User: The target is a CcdB family protein from Pseudomonadota: MAQFDVHRNPGRLKDAIPFVVIVQSRRFDAHARRLVAPLLAADAAGADRYPDLAPRFTIEGRGVVLDPLQLQTVPREVLGPRVASLAADAHAARIIAAIDAVLSTSAG

The starting nanobody is: QVQLQESGGGLVQAGGSLRLSCAASGSVSGLNAMTWYRQAPGKQREWVATMLWSGSIDYASSVEGRFTLSRDNAKNTVYLQMNSLKPEDTAVYYCNLAQLLFDYWGQGTQVTVSS

Predicted structure:
Amino acid sequence: MAQFDVHRNPGRLKDAIPFVVIVQSRRFDAHARRLVAPLLAADAAGADRYPDLAPRFTIEGRGVVLDPLQLQTVPREVLGPRVASLAADAHAARIIAAIDAVLSTSAG
Amino acid sequence: QVQLQESGGGLVQAGGSLRLSCAASGSVSGLNAMTWYRQAPGKQREWVATMLWSGSIDYASSVEGRFTLSRDNAKNTVYLQMNSLKPEDTAVYYCNLAQLLFDYWGQGTQVTVSS
Repeated sequence: MAQFDVHRNPGRLKDAIPFVVIVQSRRFDAHARRLVAPLLAADAAGADRYPDLAPRFTIEGRGVVLDPLQLQTVPREVLGPRVASLAADAHAARIIAAIDAVLSTSAG
Repeated sequence: QVQLQESGGGLVQAGGSLRLSCAASGSVSGLNAMTWYRQAPGKQREWVATMLWSGSIDYASSVEGRFTLSRDNAKNTVYLQMNSLKPEDTAVYYCNLAQLLFDYWGQGTQVTVSS
């Protein structure tokens, strides 16, 4: 399981949050947990809350939006097979920029 | 990681009211759904009502207009106000919290509606 691997959400919220993406760097690959960001269905409630911040992607033909304010860790064993990767430079840069904007110390 | 505690069940006369509470503690995510289910003896578990993190609420047709779901975000607690209770509402009521990847269940609270 590598950074920017996309996994299907098997939980009850899968209609609104169909996927998660791993965002931790590969130096933590031996860690038992994975830091993930949810990928909300583009039509889910709250998906358009931060249109300038939250990057959008297409996964398995579905439009999704990454929510950078809802990062959480999960045990790696609950993540099934990878279904996609957002490791391409343009995708990765937008994910990191969104997370950096949440963590930024700038005044605005 | 999340614990759910239901309360507010009991014995009530038909036409009466009860308010159930489901308090969540632990690592509760901002992206969640809180759901009430109920199960009468010898029957399958039945969906009652769901509230999404957005505040959007859906009810089963059997309870719509009689039951009201509300939430106190500061306490991570969801309330099910049950009015105009009928004997067929008699069941164990279970709270479920669905989060990213996981859901959690309470142990249930008994509601008994006598005629």

Where do they meet?

Reply: The nanobody's CDR loops cover target strands carrying V20, P38, Q72 and V74, along with nearby loops bearing R12, I17, A45 and Q70. Structures and outcomes alike are computed, not measured, with each outcome reflecting how a prediction model rates that variant's interface. Numbering is sequential along each chain, with no antibody scheme, and residues belong to the binder unless marked as the target's.

User: The first round is L31→K, in CDR1, where leucine rests against target I17, P38 and Q70. What happens?

Reply: It ranks far worse than the start, and no reliable pose emerges. Lysine probably pays heavily for bringing a charge into a largely nonpolar spot.

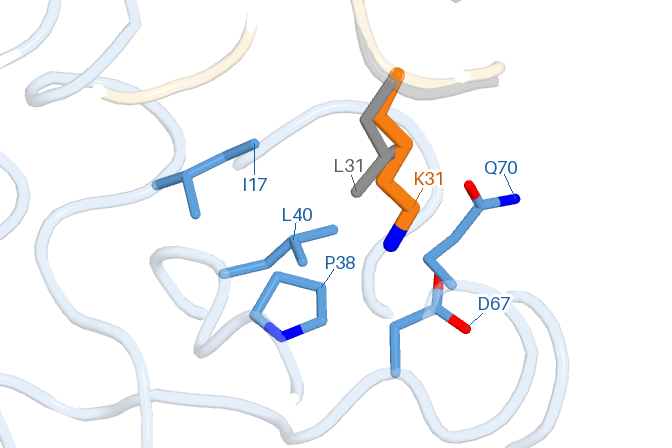
L31→K overlaid on the earlier pose near target I17, P38 and Q70, with the old side chain gray, the new one orange and target residues blue. These views use one predicted model apiece and draw its polar contacts as dashes; the text counts only contacts that most of the models share.

User: What about L101→H in CDR3? That leucine touches target N9, P10 and V74.

Reply: The predicted effect is strongly negative, and the binder's placement becomes uncertain. Histidine's polar ring may be a poor match for proline and valine.

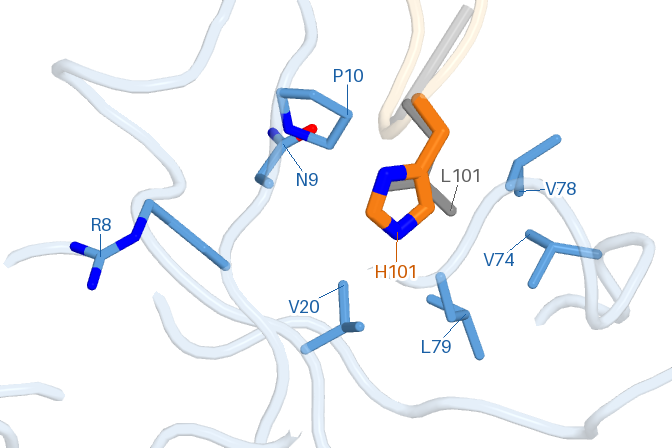
L101→H among target N9, P10, V20 and V74.

User: And Q99→K, where the CDR3 glutamine only grazes target L13?

Reply: It ranks about level, so the start remains the running best. Lysine also just brushes target L13, suggesting that this side chain contributes little.

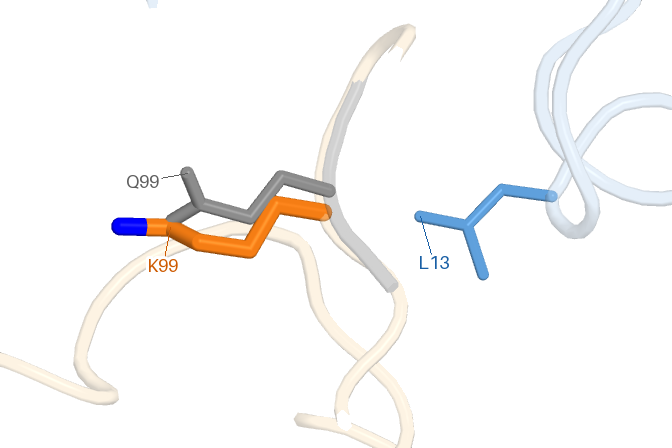
Q99→K beside target L13.

User: Next, A98→G comes with L101→H. The CDR3 alanine sits against target R12 and L13, the leucine against target N9, P10 and V74.

Reply: The pair scores far below the start, without a dependable pose. Histidine alone does that too, so glycine's effect can't be read.

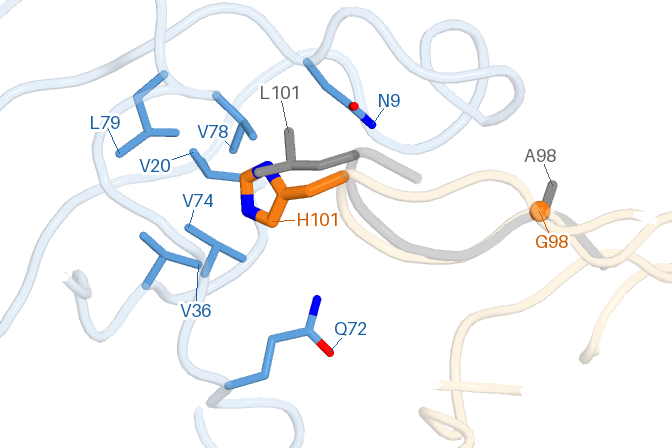
A98→G and L101→H overlaid on the earlier pose, with target N9, V20 and V74.

User: How about G30→E in CDR1 with D58→K in CDR2? The glycine's backbone hydrogen-bonds to target Q70, and the aspartate has no lasting contact.

Reply: This ranks better and becomes the running best. E30 forms a salt bridge with target R49 and hydrogen-bonds to target Q70, while K58 makes no consistent contact. Elsewhere, L101 picks up target V78 and L79, and L31 loses target P38. Pairing an acid with arginine is a plausible reason for the gain, but neither change is tested alone.

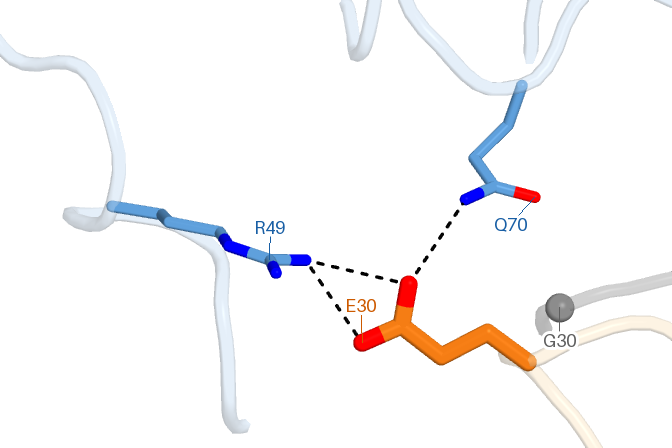
G30→E with target R49 and Q70.

User: What does D103→E do? This CDR3 aspartate lies against target R12 and forms a salt bridge with it.

Reply: It scores below the running best. Glutamate keeps the salt bridge, while L101 loses target L79 and a few contacts appear elsewhere. The longer acid may shift the loop, though the contacts offer no clear explanation.

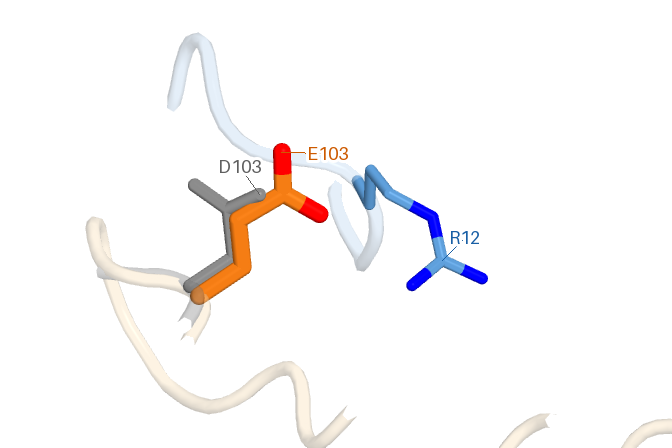
D103→E facing target R12.

User: Now L101→F, where leucine currently touches target N9, V74, V78 and L79?

Reply: The predicted effect is positive, and the change is kept. F101 retains target V74, V78 and L79, adds target P10 and V20, and hydrogen-bonds through its backbone to target N9. Neighbouring L100 and F102 give up some packing, but the larger ring seems to fill this hydrophobic hollow more fully. Set beside histidine, it suggests that a ring helps here only if nonpolar.

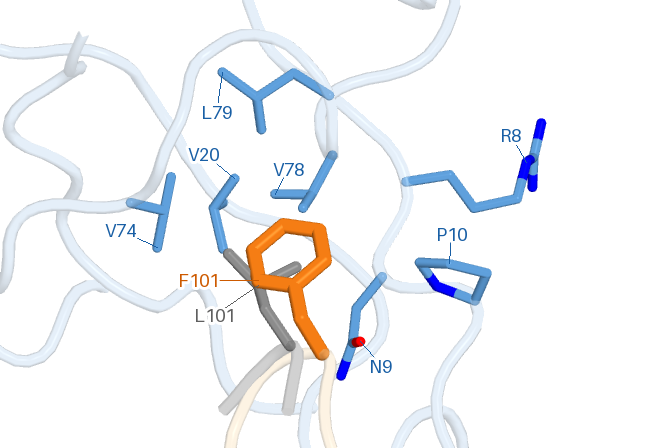
F101 from L101→F amid target N9, P10, V20, V74, V78 and L79.

User: And N96→L in CDR3, where asparagine hardly reaches target R12?

Reply: The ranking is essentially unchanged, so N96 stays. Leucine does settle against target R12, but that extra contact apparently adds little.

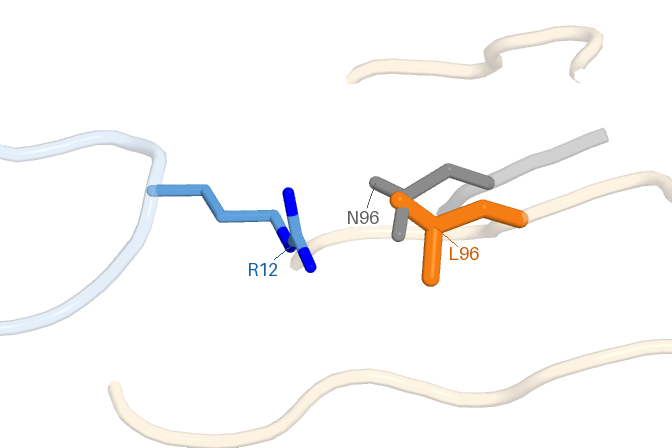
N96→L next to target R12.

User: What of A98→V, replacing the alanine against target R12 and L13?

Reply: It ranks far worse. Valine touches the same residues, and N96 gains a hydrogen bond to target R12, so no lost contact accounts for the drop. The branched side chain may simply be too bulky for a tight space.

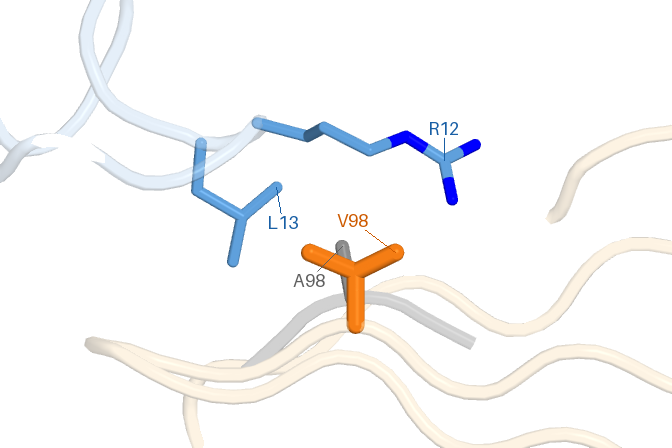
A98→V against target R12 and L13.

User: In CDR2, S54 now rests on target A45. How does S54→Y fare?

Reply: It scores level with the running best and is not kept. Tyrosine spreads over target A45, G46 and R49, hydrogen-bonding to the arginine. Covering more of this loop is evidently not enough to improve the prediction.

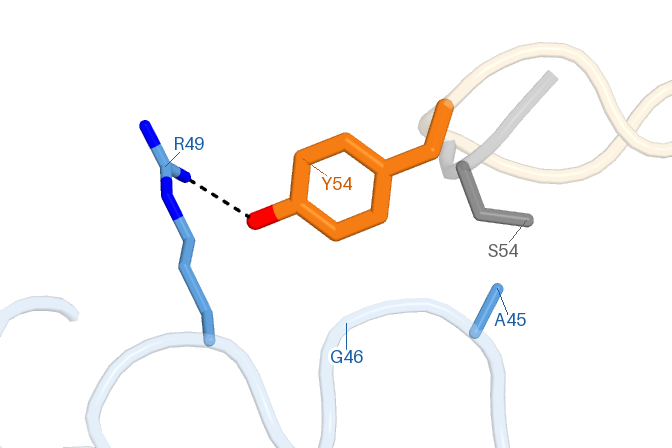
S54→Y alongside target A45, G46 and R49.

User: Then come E30→D and F101→L together. The glutamate engages target R49 and Q70, while the phenylalanine fills the hollow around target V20 and V74.

Reply: The predicted effect is negative. D30 loses the salt bridge and only skims target Q70. L101 lacks the ring's contacts with target P10, V20 and L79, and its backbone bond to target N9. Shorter reach could matter at both positions, but restoring leucine undoes an earlier gain, so aspartate's share is unknown.

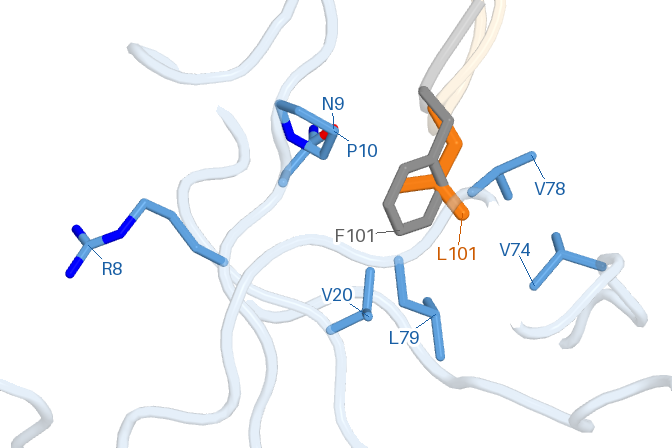
F101→L among target N9, P10, V20, V74, V78 and L79.

User: What about L52→F in CDR2 with N96→L? The leucine has no regular target contact, and the asparagine grazes target R12.

Reply: The predicted effect is neutral, and neither is carried forward. F52 finds no stable partner, and L96 again leans on target R12. Both positions seem to tolerate these changes without benefiting.

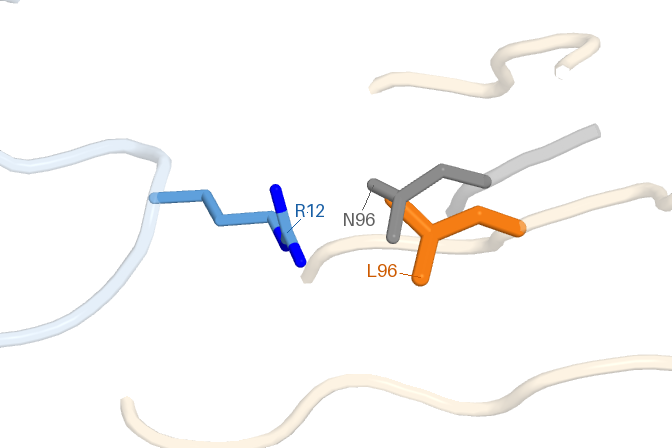
N96→L beside target R12.

User: And S54→D, replacing the serine on target A45?

Reply: This scores above the running best and takes its place. D54 still touches target A45, while neighbouring W53 now packs against that alanine and regains a hydrogen bond to its backbone, lost when F101 came in. Aspartate forms no salt bridge, so it may act indirectly by seating the CDR2 loop better.

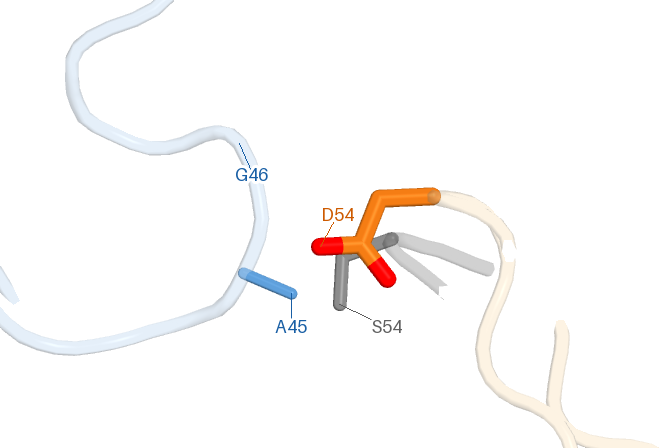
S54→D near target A45 and G46.

User: How do L31→Q and A98→V do together? The leucine contacts target I17, P38 and Q70, the alanine target R12 and L13.

Reply: They rank far worse, with no trustworthy pose. Valine is already damaging alone, so a cost from polar glutamine is plausible but unproven.

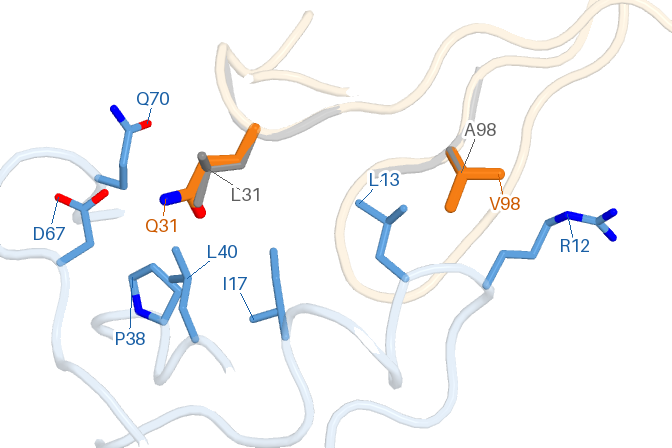
L31→Q and A98→V overlaid on the earlier pose, with target R12, L13, I17, P38 and Q70.

User: Suppose L31→I comes with L100→F. L31 has those same partners, and L100, in CDR3, nestles among target N9, I17, V20 and Q72.

Reply: The predicted effect is strongly negative, and the pose is unresolved. Both changes preserve hydrophobic character, which points to shape as the problem, though this round can't say at which position.

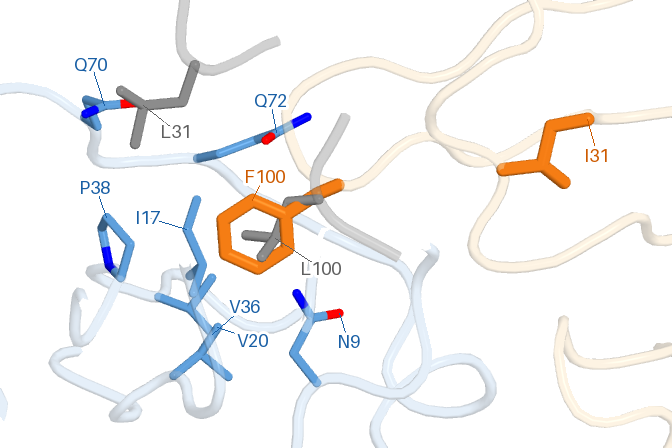
L31→I and L100→F with target I17, V20, P38, Q70 and Q72.

User: What about L100→W, for the leucine among target N9, I17, V20 and Q72?

Reply: It falls far below the running best. Tryptophan keeps target V20 and Q72 and reaches target V36, A37, P38 and Q70, but leaves target N9 and I17. F101 also loses its backbone bond to target N9. The large ring probably pushes CDR3 out of position.

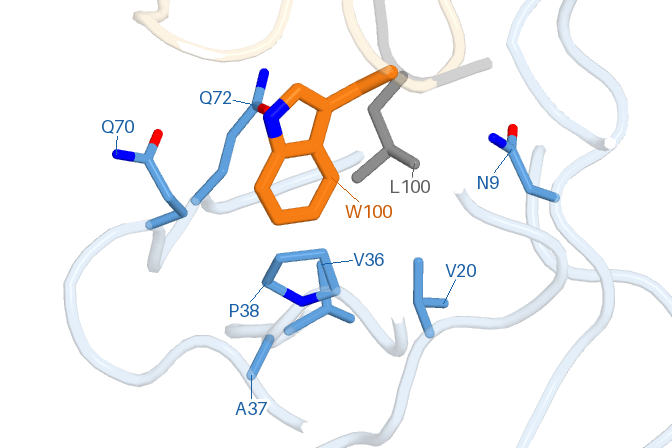
L100→W among target V20, V36, A37, P38, Q70 and Q72.

User: Next are E30→S and D54→N. The glutamate now packs against and hydrogen-bonds to target Q70, and the aspartate touches target A45.

Reply: The pair ranks worse. S30 keeps a hydrogen bond to target Q70 without the packing, and N54 only brushes target D43 and A44. W53 slips from target A45 toward target L40 and A44, losing its hydrogen bond. That shift or the removal of negative charge may be responsible, but the changes can't be separated.

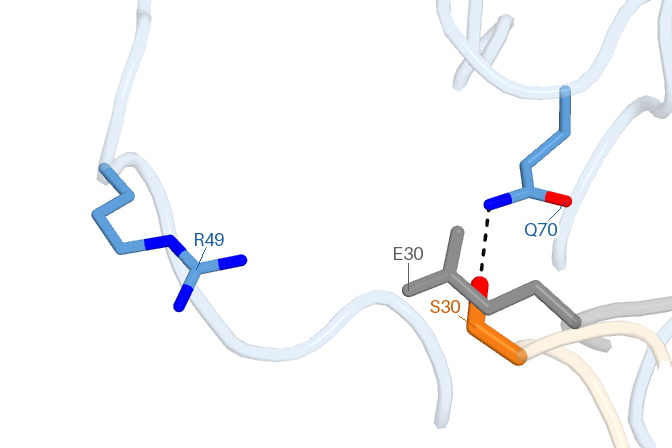
E30→S near target R49 and Q70.

User: And L31→V, at the leucine against target I17, P38 and Q70?

Reply: Valine scores far below the running best, leaving the binding mode uncertain. It is nonpolar but shorter, and branches nearer the backbone. Taken with lysine, this suggests that the spot needs leucine's reach as well as its hydrophobicity.

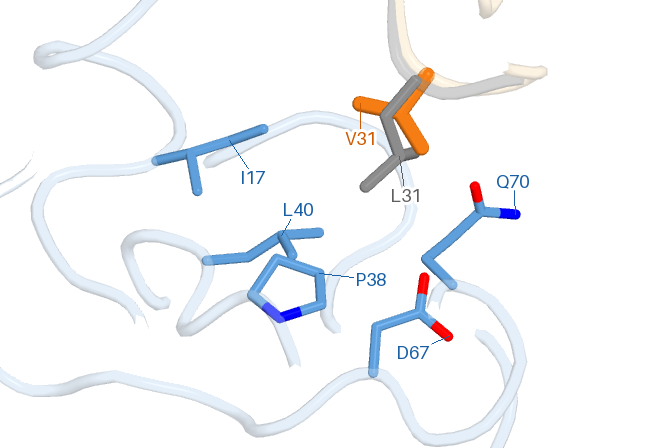
L31→V overlaid on the earlier pose near target I17, P38 and Q70.

User: What does L100→F do by itself, replacing the leucine on target N9, I17, V20 and Q72?

Reply: It ranks far worse. Phenylalanine touches target P38 and Q72 but loses target N9, I17 and V20, and F101's backbone bond to target N9 disappears. As with tryptophan, a rigid ring seems not to fit. This change could also explain the earlier result with L31→I, leaving isoleucine's own effect unknown.

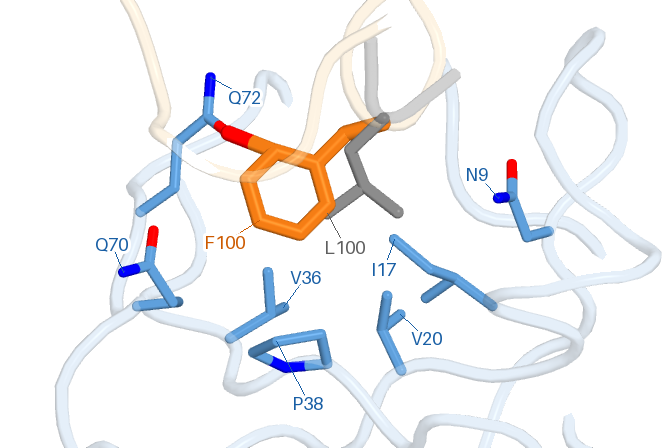
L100→F with target N9, I17, V20, P38 and Q72.

User: Which design comes out best overall?

Reply: The one carrying G30→E, S54→D, D58→K and L101→F. It ranks far better than the start, with moderate confidence in its predicted interface.

Its sequence is: QVQLQESGGGLVQAGGSLRLSCAASGSVSELNAMTWYRQAPGKQREWVATMLWDGSIKYASSVEGRFTLSRDNAKNTVYLQMNSLKPEDTAVYYCNLAQLFFDYWGQGTQVTVSS

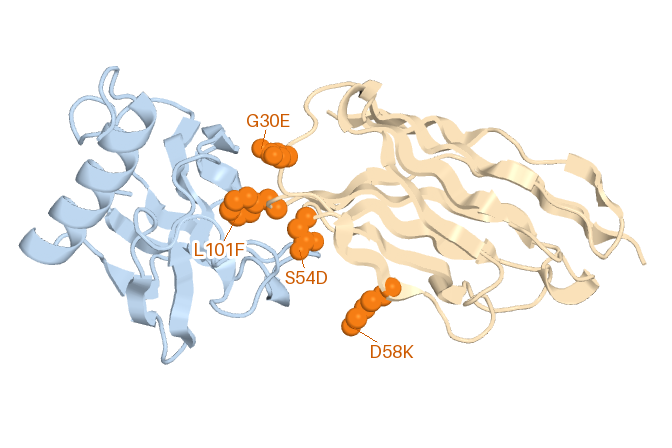
The whole final complex, with the target pale blue, the binder pale orange and side chains that differ from the start as orange spheres.

User: So what does this target want from a binder?

Reply: The predictions favor a closely fitted hydrophobic core: leucine at 31 against target I17 and P38, leucine at 100 against target I17 and V20, and phenylalanine at 101 in the hollow lined by target P10, V20, V74, V78 and L79. Position 98 appears to need alanine's small size.

Around that core, they favor aspartate at 103 pairing with target R12, and aspartate at 54 beside W53 on target A45. Glutamate at 30 accompanies a gain, though it is never isolated and its final model retains target Q70 without the salt bridge to target R49. Y37 and F102 contact target R12 and V78 respectively, but are untested.

The predictions argue against lysine or valine at 31, valine at 98, aromatic rings at 100, histidine at 101 and the longer acid at 103. The changes tried at 52, 96 and 99 make little difference, and extra contacts alone, as with tyrosine at 54, need not improve predicted binding.